Mutating a minibinder against a Sphingomonas LprI-like protein

The target was the lysozyme inhibitor LprI-like N-terminal domain-containing protein from Sphingomonas.

Target sequence: MRKVMMVAFAGALGGCGAFGAQPVACTAESAAEPVVGIVREQLEKRLADELKNGDGKRMVSLANIRASVGELLIELTDVRTSKKDPNSTKRFCAATLAVKFPADMLTDADRARDSAGMGDVSDLADENDVGREANRFTTPIEFEIQPTDDGSKVFAETATDNAMFAFASEVVGAGLMRSRLENAKREEQQAQAAASAEQDAALAEQRQANLASVRTDNQLAAQTIGAMWKALDSGTRQQLLPVQRAWIRKKDADCRVEAASASTDPAEMESARVACDTRATRERIDWLSQYRSAEPVYAPTPAPASTSDTDAYDRTDI

Starting minibinder: MSEAEKLLNKIRRLIDRIERGDPFKELLFFLIRAMMRRLEGVEDPEDRRELEELRRMYEELERRA

Predicted complex (target, then binder):
């Protein structure tokens, strides 16, 4: 039997190398990296937009938003090819998008939602059809990838309405809003305490200034009644001394009672006592003046007056 | 009750709290915005009407904040 050798005609295959780079597998790390980048970028954009007040001012800094999103562990699992484009290097991919949150971030989000009367983070996940296992949350993701013609870079595209974007931005945002509100509340409480302490210090200073003022007035009244007493005839002083001593005892007792009812603050109580003493002393000066009548005229002496009459007034027994 | 109706009820409750002077109003504003974004595709005419009503009420409250 003759062996027939089939020589295949190799035609010239011009133009087959028109593509610069080979398709990248959906499972390649170079495919995952740009997809994870898109996820982070979408979360940052949503948070930057949602964390504004009505005036367009951002309630949380972009740096804090990026730091919080940067704490998320974002990965693709169960990666598979869903479709190949026969006319390009484009690949269509499906995966599970997994996001792992720090435990403290989930706790803060739970507490924020509780403060709002909302269901917890698990309830939010259920509402968005997001799976949960401990701190790890999952949703399906579809994406497409294509390398640059020189193969140096891989581009990715995915839908912007993935349930993970809504869910994760709300969790991060709720945690950030709670931290901001607690800091603002603490600062307000510190400012109120500082204002109260300043007000108390100013009031204490005013009380001391008032006490100094009433003491000055009392010293003048005490000097005046001493001068009045000294100006009386010595016989008149001897007759009035028991009455003057009784008046001193009554004045001191009455002024202690008035002080006790005036305030709970020691400086205000003392000011009230001293003001009462001054008032009673001025009234007594007027009463004593009726006894300065021009009865027997002393022969004047050239010697200076003794300081003993001043010392006599300094005694509490007058 | 549909998911849209549940969200609309939650939005209305948070708006009522803000109107009463809730101490967490900035957090409540954030949560309302997040829920309104989730409702942007709602097709039921009655739910869309309620969403627009709640959006007007929200915008009025935020303007005063």
């Amino acid at each position: 039997m003759r062996k027939v050798m089939m020589v295949a005609f190799a035609g010239a295959l011009g133009g087959c190398g028109a593509f610069g780079a080979q398709p990248v597998a959906c499972t390649a790390e170079s495919a995952a990296e740009p997809v994870v980048g898109i996820v982070r970028e979408q979360l940052e954009k949503r948070l930057a937009d949602e964390l504004k007040n009505g005036d367009g001012k951002r309630m949380v800094s972009l740096a804090n938003i990026r730091a919080s999103v940067g704490e998320l562990l974002i990965e693709l699992t169960d990666v598979r090819t869903s479709k190949k484009d026969p006319n390009s290097t484009k690949r269509f991919c499906a995966a599970t998008l997994a996001v792992k949150f720090p435990a403290d971030m989930l706790t803060d989000a739970d507490r924020a939602r509780d403060s709002a009367g909302m269901g917890d983070v698990s309830d939010l996940a259920d509402e968005n059809d997001v799976g949960r296992e401990a701190n790890r949350f999952t949703t399906p993701i579809e994406f497409e990838i294509q390398p640059t013609d020189d193969g140096s870079k891989v581009f990715a595209e995915t839908a912007t309405d993935n349930a993970m974007f809504a869910f994760a931005s709300e969790v991060v945002g709720a945690g950030l809003m709670r931290s901001r509100l607690e800091n603002a509340k603490r600062e307000e409480q510190q400012a109120q305490a500082a204002a109260s302490a300043e007000q108390d210090a100013a009031l204490a200073e005013q009380r001391q200034a008032n006490l100094a003022s009433v003491r000055t007035d009392n010293q003048l009244a005490a000097q005046t009644i001493g001068a009045m007493w000294k100006a009386l005839d010595s016989g008149t002083r001897q007759q009035l001394l028991p009455v003057q001593r009784a008046w001193i005892r009554k004045k001191d007792a009455d002024c202690r009672v008035e002080a006790a009812s005036a305030s709970t603050d020691p400086a205000e109580m003392e000011s009230a006592r001293v003001a009462c003493d001054t008032r009673a002393t001025r009234e007594r000066i007027d009463w004593l003046s009726q006894y300065r009548s021009a009865e027997p005229v002393y022969a004047p002496t050239p010697a200076p007056a003794s300081t003993s009459d001043t010392d006599a007034y300094d005694r509490t027994d007058i | 009750m549909s998911e849209a109706e549940k969200l609309l009820n939650k939005i209305r409750r948070l708006i009522d709290r803000i109107e009463r002077g809730d101490p967490f109003k900035e957090l409540l504003f954030f949560l309302i915005r997040a829920m309104m974004r989730r409702l942007e595709g709602v097709e039921d005419p009655e739910d869309r009407r309620e969403l627009e009503e709640l959006r007007r009420m929200y915008e009025e409250l935020e303007r005063r904040a």

All structures and outcomes here were predicted by computation, not measured.

The first variant changed binder Arg17 to Asn in helix 1 and Arg33 to Tyr in helix 2. Both arginines had hydrogen-bonded to the target backbone, Arg17 at Ser115 and Ala116, Arg33 at Glu50 and Lys52. It ranked about level with the start and was not kept. Asn17 made no lasting contact, while Tyr33 rested against target Glu50. Binder Arg13 picked up backbone hydrogen bonds, which may have offset the losses.

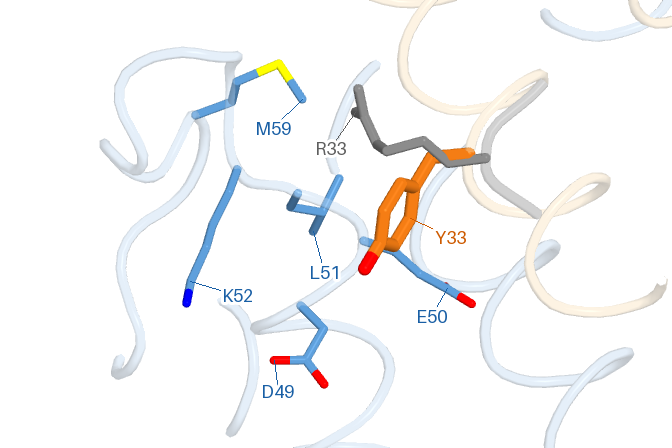
Arg33 to Tyr near target Glu50 and Lys52, with the old side chain gray, the new one orange and target residues blue. Throughout, dashed lines are the polar contacts of just the one model drawn; the description keeps to bonds found in a majority of the models.

Next, binder Lys10 to Asn in helix 1 was paired with Glu26 to Lys in helix 2. The originals had formed salt bridges with target Glu127 and Arg180, respectively. The pair was predicted to weaken binding. Both bridges disappeared and Lys26 put a positive charge beside Arg180, so either mutation could have been responsible.

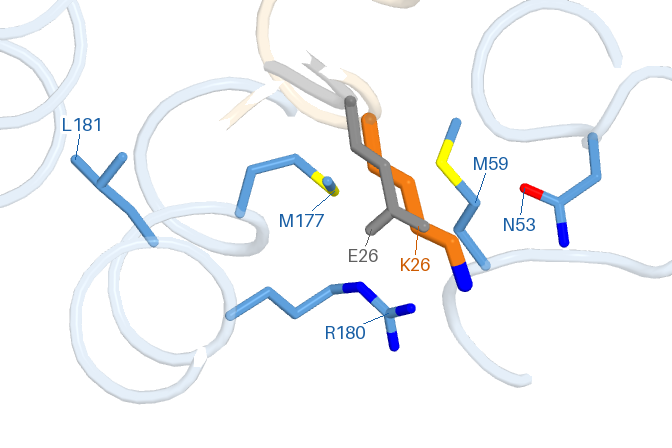
Glu26 to Lys, with target Met59 and Arg180.

Binder Leu14, in helix 1, only grazed target Ala116 and Met118. Mutating it to Asn was computed to be strongly unfavorable. Asn14 touched Ala116 and hydrogen-bonded to its backbone, so the contacts did not explain the drop. Perhaps the leucine supported the binder's own hydrophobic core.

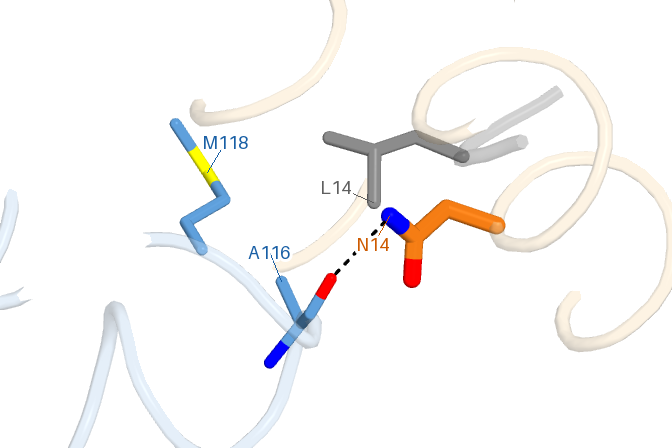
Leu14 to Asn, with target Ala116 and Met118.

Another variant combined Phe30 to Lys and Arg33 to Lys in binder helix 2. Phe30 had nestled among target Glu50, Leu51, Glu170, Gly173, Ala174 and Met177, with Arg33 holding the nearby backbone. It ranked far worse, and no reliable binding arrangement emerged. Burying a charge in that pocket was probably costly, although the two mutations were not separated.

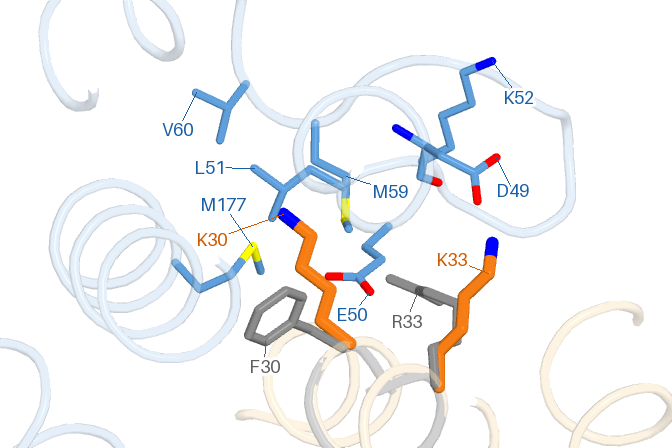
Phe30 to Lys and Arg33 to Lys, overlaid on the earlier design's pose near target Glu50, Leu51 and Met177.

Binder Phe30 to Leu, alone, put a smaller hydrophobic side chain at the same pocket position. This was expected to reduce affinity sharply. Again the binder could not be placed with confidence, suggesting that hydrophobicity was not enough.

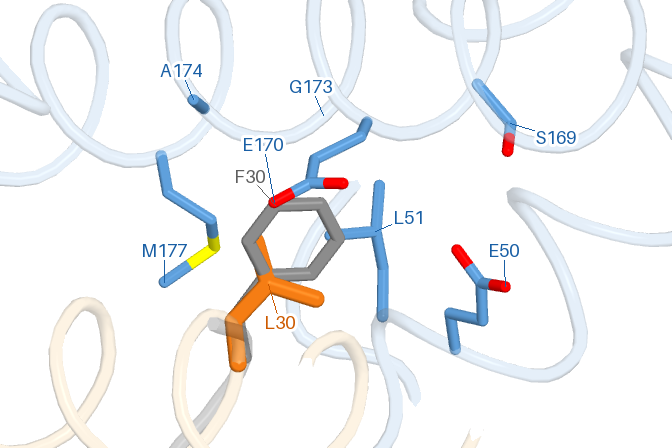
Phe30 to Leu, with target Leu51, Gly173 and Met177.

The neighboring binder residue, Leu31, touched target Glu170 and was changed to Phe. The ranking hardly moved, and Leu stayed. The ring reached target Ala112, Arg113, Ala116 and Ala174, but binder Phe24 lost contact with target Ser115, possibly cancelling any gain.

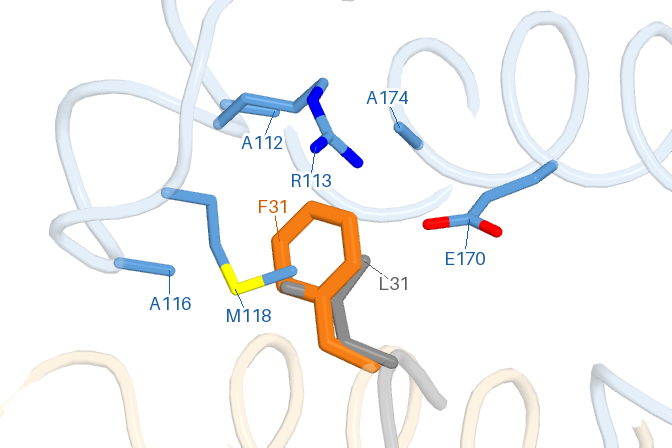
Leu31 to Phe, with target Ala112, Arg113 and Ala116.

Binder Arg37 to His altered a helix 2 residue that formed salt bridges with target Asp49 and Glu50 but lay against the positive Arg46. This variant ranked better and became the running best. His37 still touched Arg46 and hydrogen-bonded to Glu50. A mostly neutral histidine likely relieved enough repulsion to outweigh the lost salt bridges.

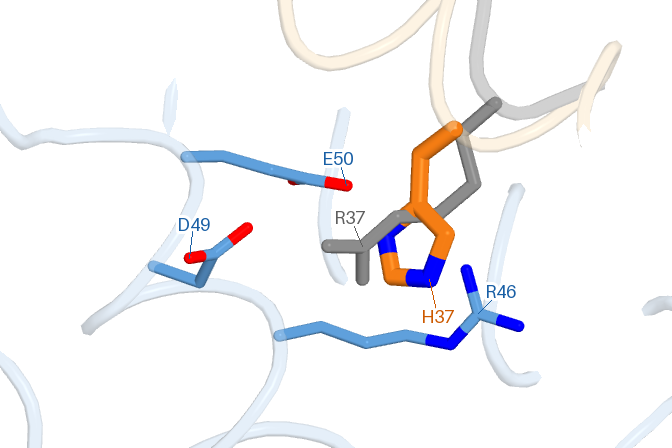
Arg37 to His, with target Arg46, Asp49 and Glu50.

With His37 in place, binder Leu31, still against target Glu170, was again mutated to Phe. Predicted binding was essentially unchanged, and the mutation was dropped. Phe31 covered the same patch as before, plus target Met118 and Glu170. However, binder Lys10 now sat near the like-charged target Arg113 and some packing elsewhere was lost, which may have evened things out.

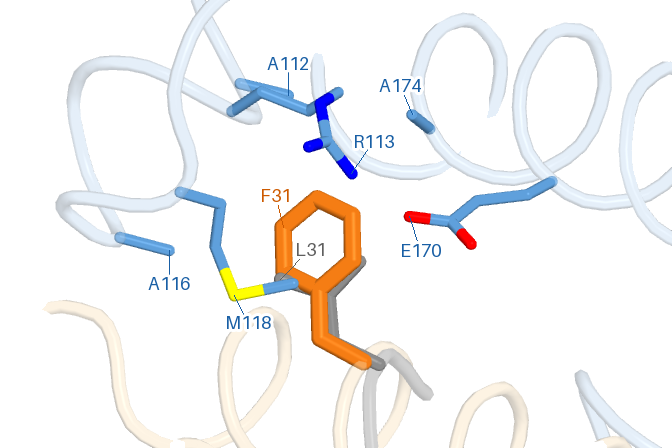
Leu31 to Phe in the His37 design, with target Arg113, Met118 and Glu170.

Binder Leu27 to Tyr in helix 2 came with Tyr58 to Thr in helix 3. Leu27 had touched target Ala112 and Met177, whereas Tyr58 had no persistent target contact. The combination was computed to be unfavorable. Tyr27 lay against target Ala116, Ala174, Met177 and Leu181, while binder Arg17 and Leu28 lost their packing against Ala116. The larger ring may have displaced them, though Thr58, still off the interface, could have affected the fold.

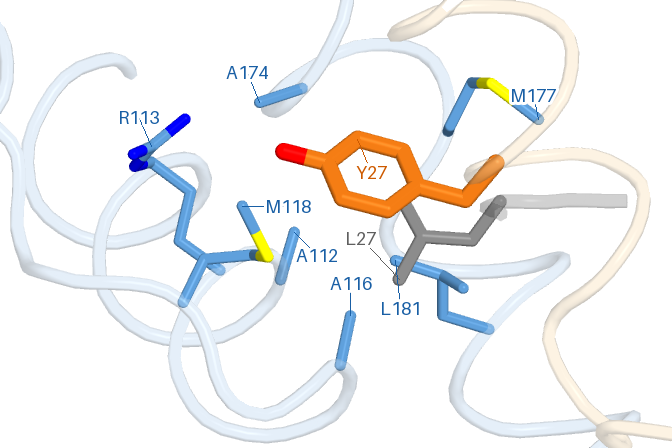
Leu27 to Tyr, with target Ala116, Met177 and Leu181.

Binder Phe30, in its pocket between target Leu51 and Met177, was then changed to Met. The result ranked far below the running best. Met30 kept part of the packing but missed target Glu170 and Met177. As with Leu, the likely problem was that it could not fill the space like a broad, rigid ring.

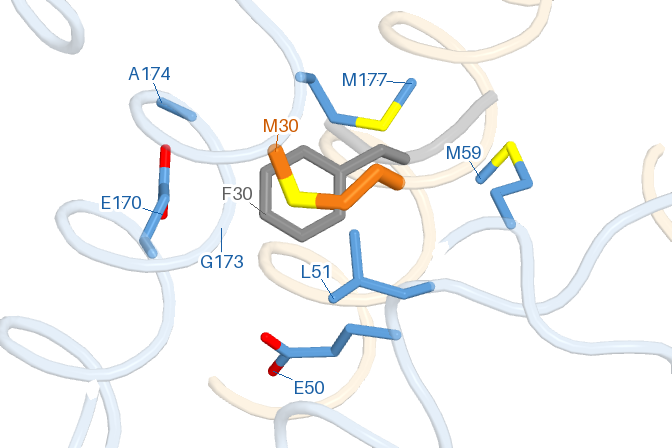
Phe30 to Met, with target Leu51, Glu170 and Met177.

Glu26 to Leu and Ala34 to Lys were tried together in binder helix 2. Glu26 had touched target Met59 and paired with Arg180, and Ala34 had sat against target Glu170. Binding was predicted to weaken greatly. Leu26 kept only the Met59 contact. Lys34 gained a salt bridge to target Glu50 and hydrogen bonds to Ala166 and Ser169, but approached Arg46, and binder His37 lost its bond to Glu50. The missing Arg180 bridge, repulsion or crowding could each have contributed.

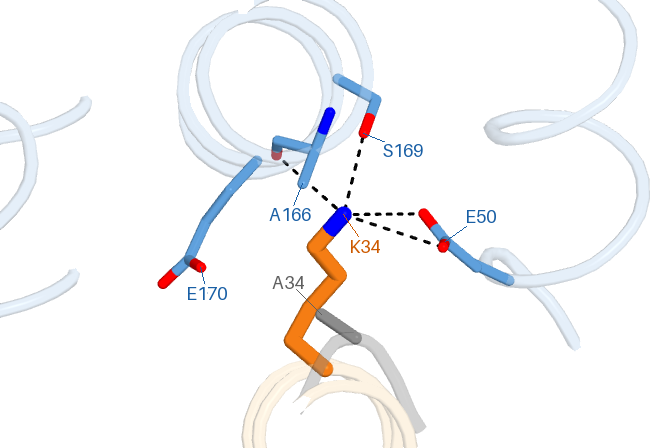
Ala34 to Lys, with target Glu50, Ala166 and Ser169.

Binder Lys10 to Ile replaced a residue that leaned on target Met118 and paired with Glu127. It ranked much worse. Ile10 preserved the Met118 contact but not the salt bridge, which suggested that the charge mattered and fitted the earlier variant containing Asn10.

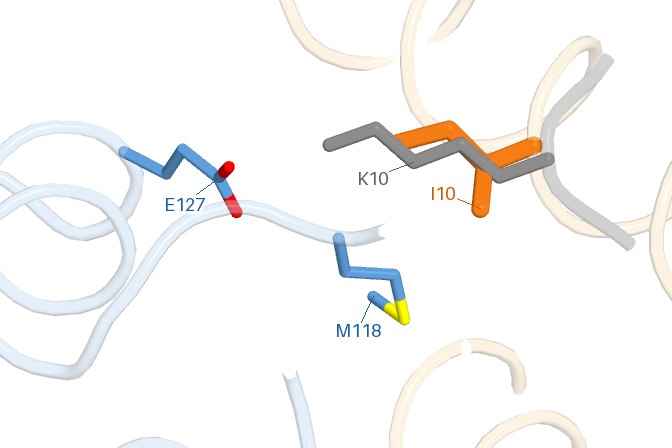
Lys10 to Ile, with target Met118 and Glu127.

Binder Ala34, beside target Glu170, was next mutated to Thr. This was expected to reduce affinity. Thr34 added a hydrogen bond to Glu170 and contact with target Glu50, so the contacts offered no clear reason. A branched side chain may have suited this tight helical position less well than alanine.

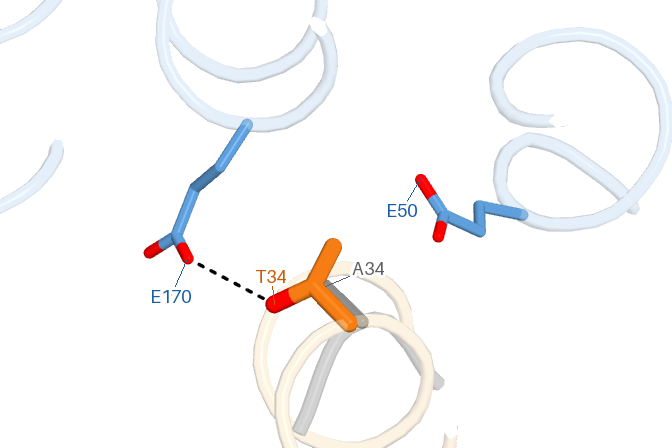
Ala34 to Thr, with target Glu50 and Glu170.

Phe24 to Glu, in the loop before binder helix 2, was combined with Leu31 to Phe. Phe24 had touched target Ser115 and Leu181, and Leu31 target Glu170. The pair was predicted to strengthen binding and became the running best. Glu24 stayed against Leu181, hydrogen-bonded to Ser115 and formed a salt bridge with target Arg178, while Phe31 again spread over the patch around target Ala116. Since Phe31 alone had been neutral, the new polar contacts plausibly helped, but Glu24 was never tested alone and may have needed the ring.

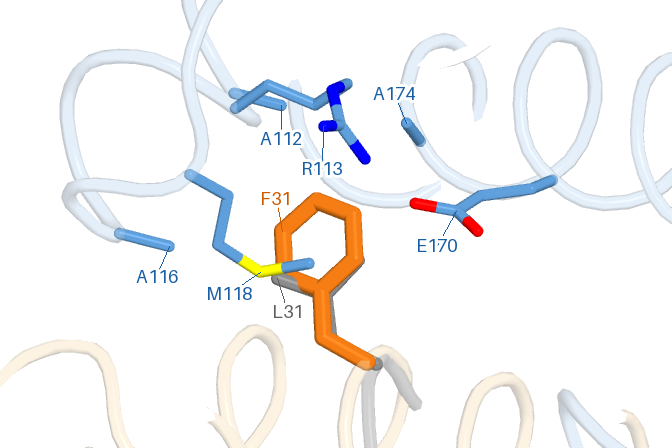
Leu31 to Phe in the Glu24 variant, with target Ala112, Ala116 and Met118.

On that background, binder Leu27 to Ala shortened a side chain touching target Ala112, Met177 and Leu181. The mutation was computed to be highly unfavorable. Ala27 no longer reached Ala112 and contacts shifted elsewhere, probably because it left a gap in the hydrophobic interface.

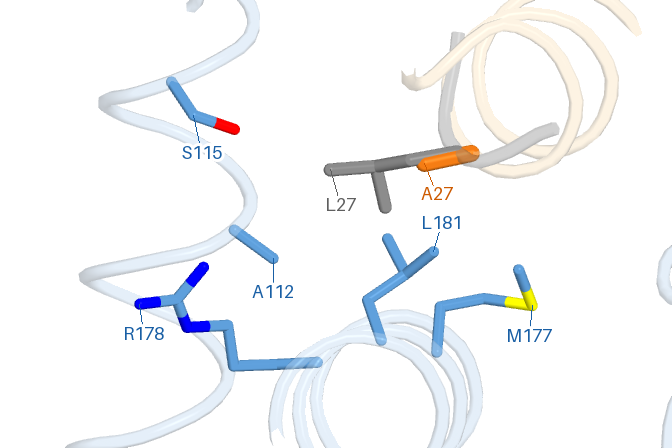
Leu27 to Ala, with target Ala112, Met177 and Leu181.

The best design overall carried Phe24 to Glu, Leu31 to Phe and Arg37 to His. It ranked far better than the start, with a confidently predicted interface.

Final sequence: MSEAEKLLNKIRRLIDRIERGDPEKELLFFFIRAMMHRLEGVEDPEDRRELEELRRMYEELERRA

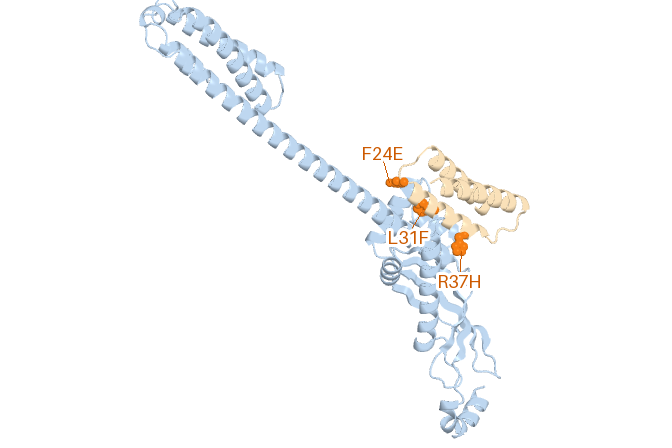
The final complex, with the target pale blue, the binder pale orange and the mutated side chains as orange spheres.

For this target, the predictions favored a hydrophobic center on binder helix 2: Phe30 in the pocket by target Leu51 and Met177, a medium-sized Leu27, Leu or Phe at 31, and a small Ala34. Around it they favored complementary charges, with binder Lys10 facing target Glu127, Glu26 facing Arg180, and Glu24 (alongside Phe31) facing Arg178, plus a mostly neutral His37 beside target Arg46. Binder Arg38 bridged target Glu127 and Glu170 but was never varied. The changes to avoid were removing the ring at 30, shrinking 27, enlarging 34, making 14 polar and losing the charge at 10.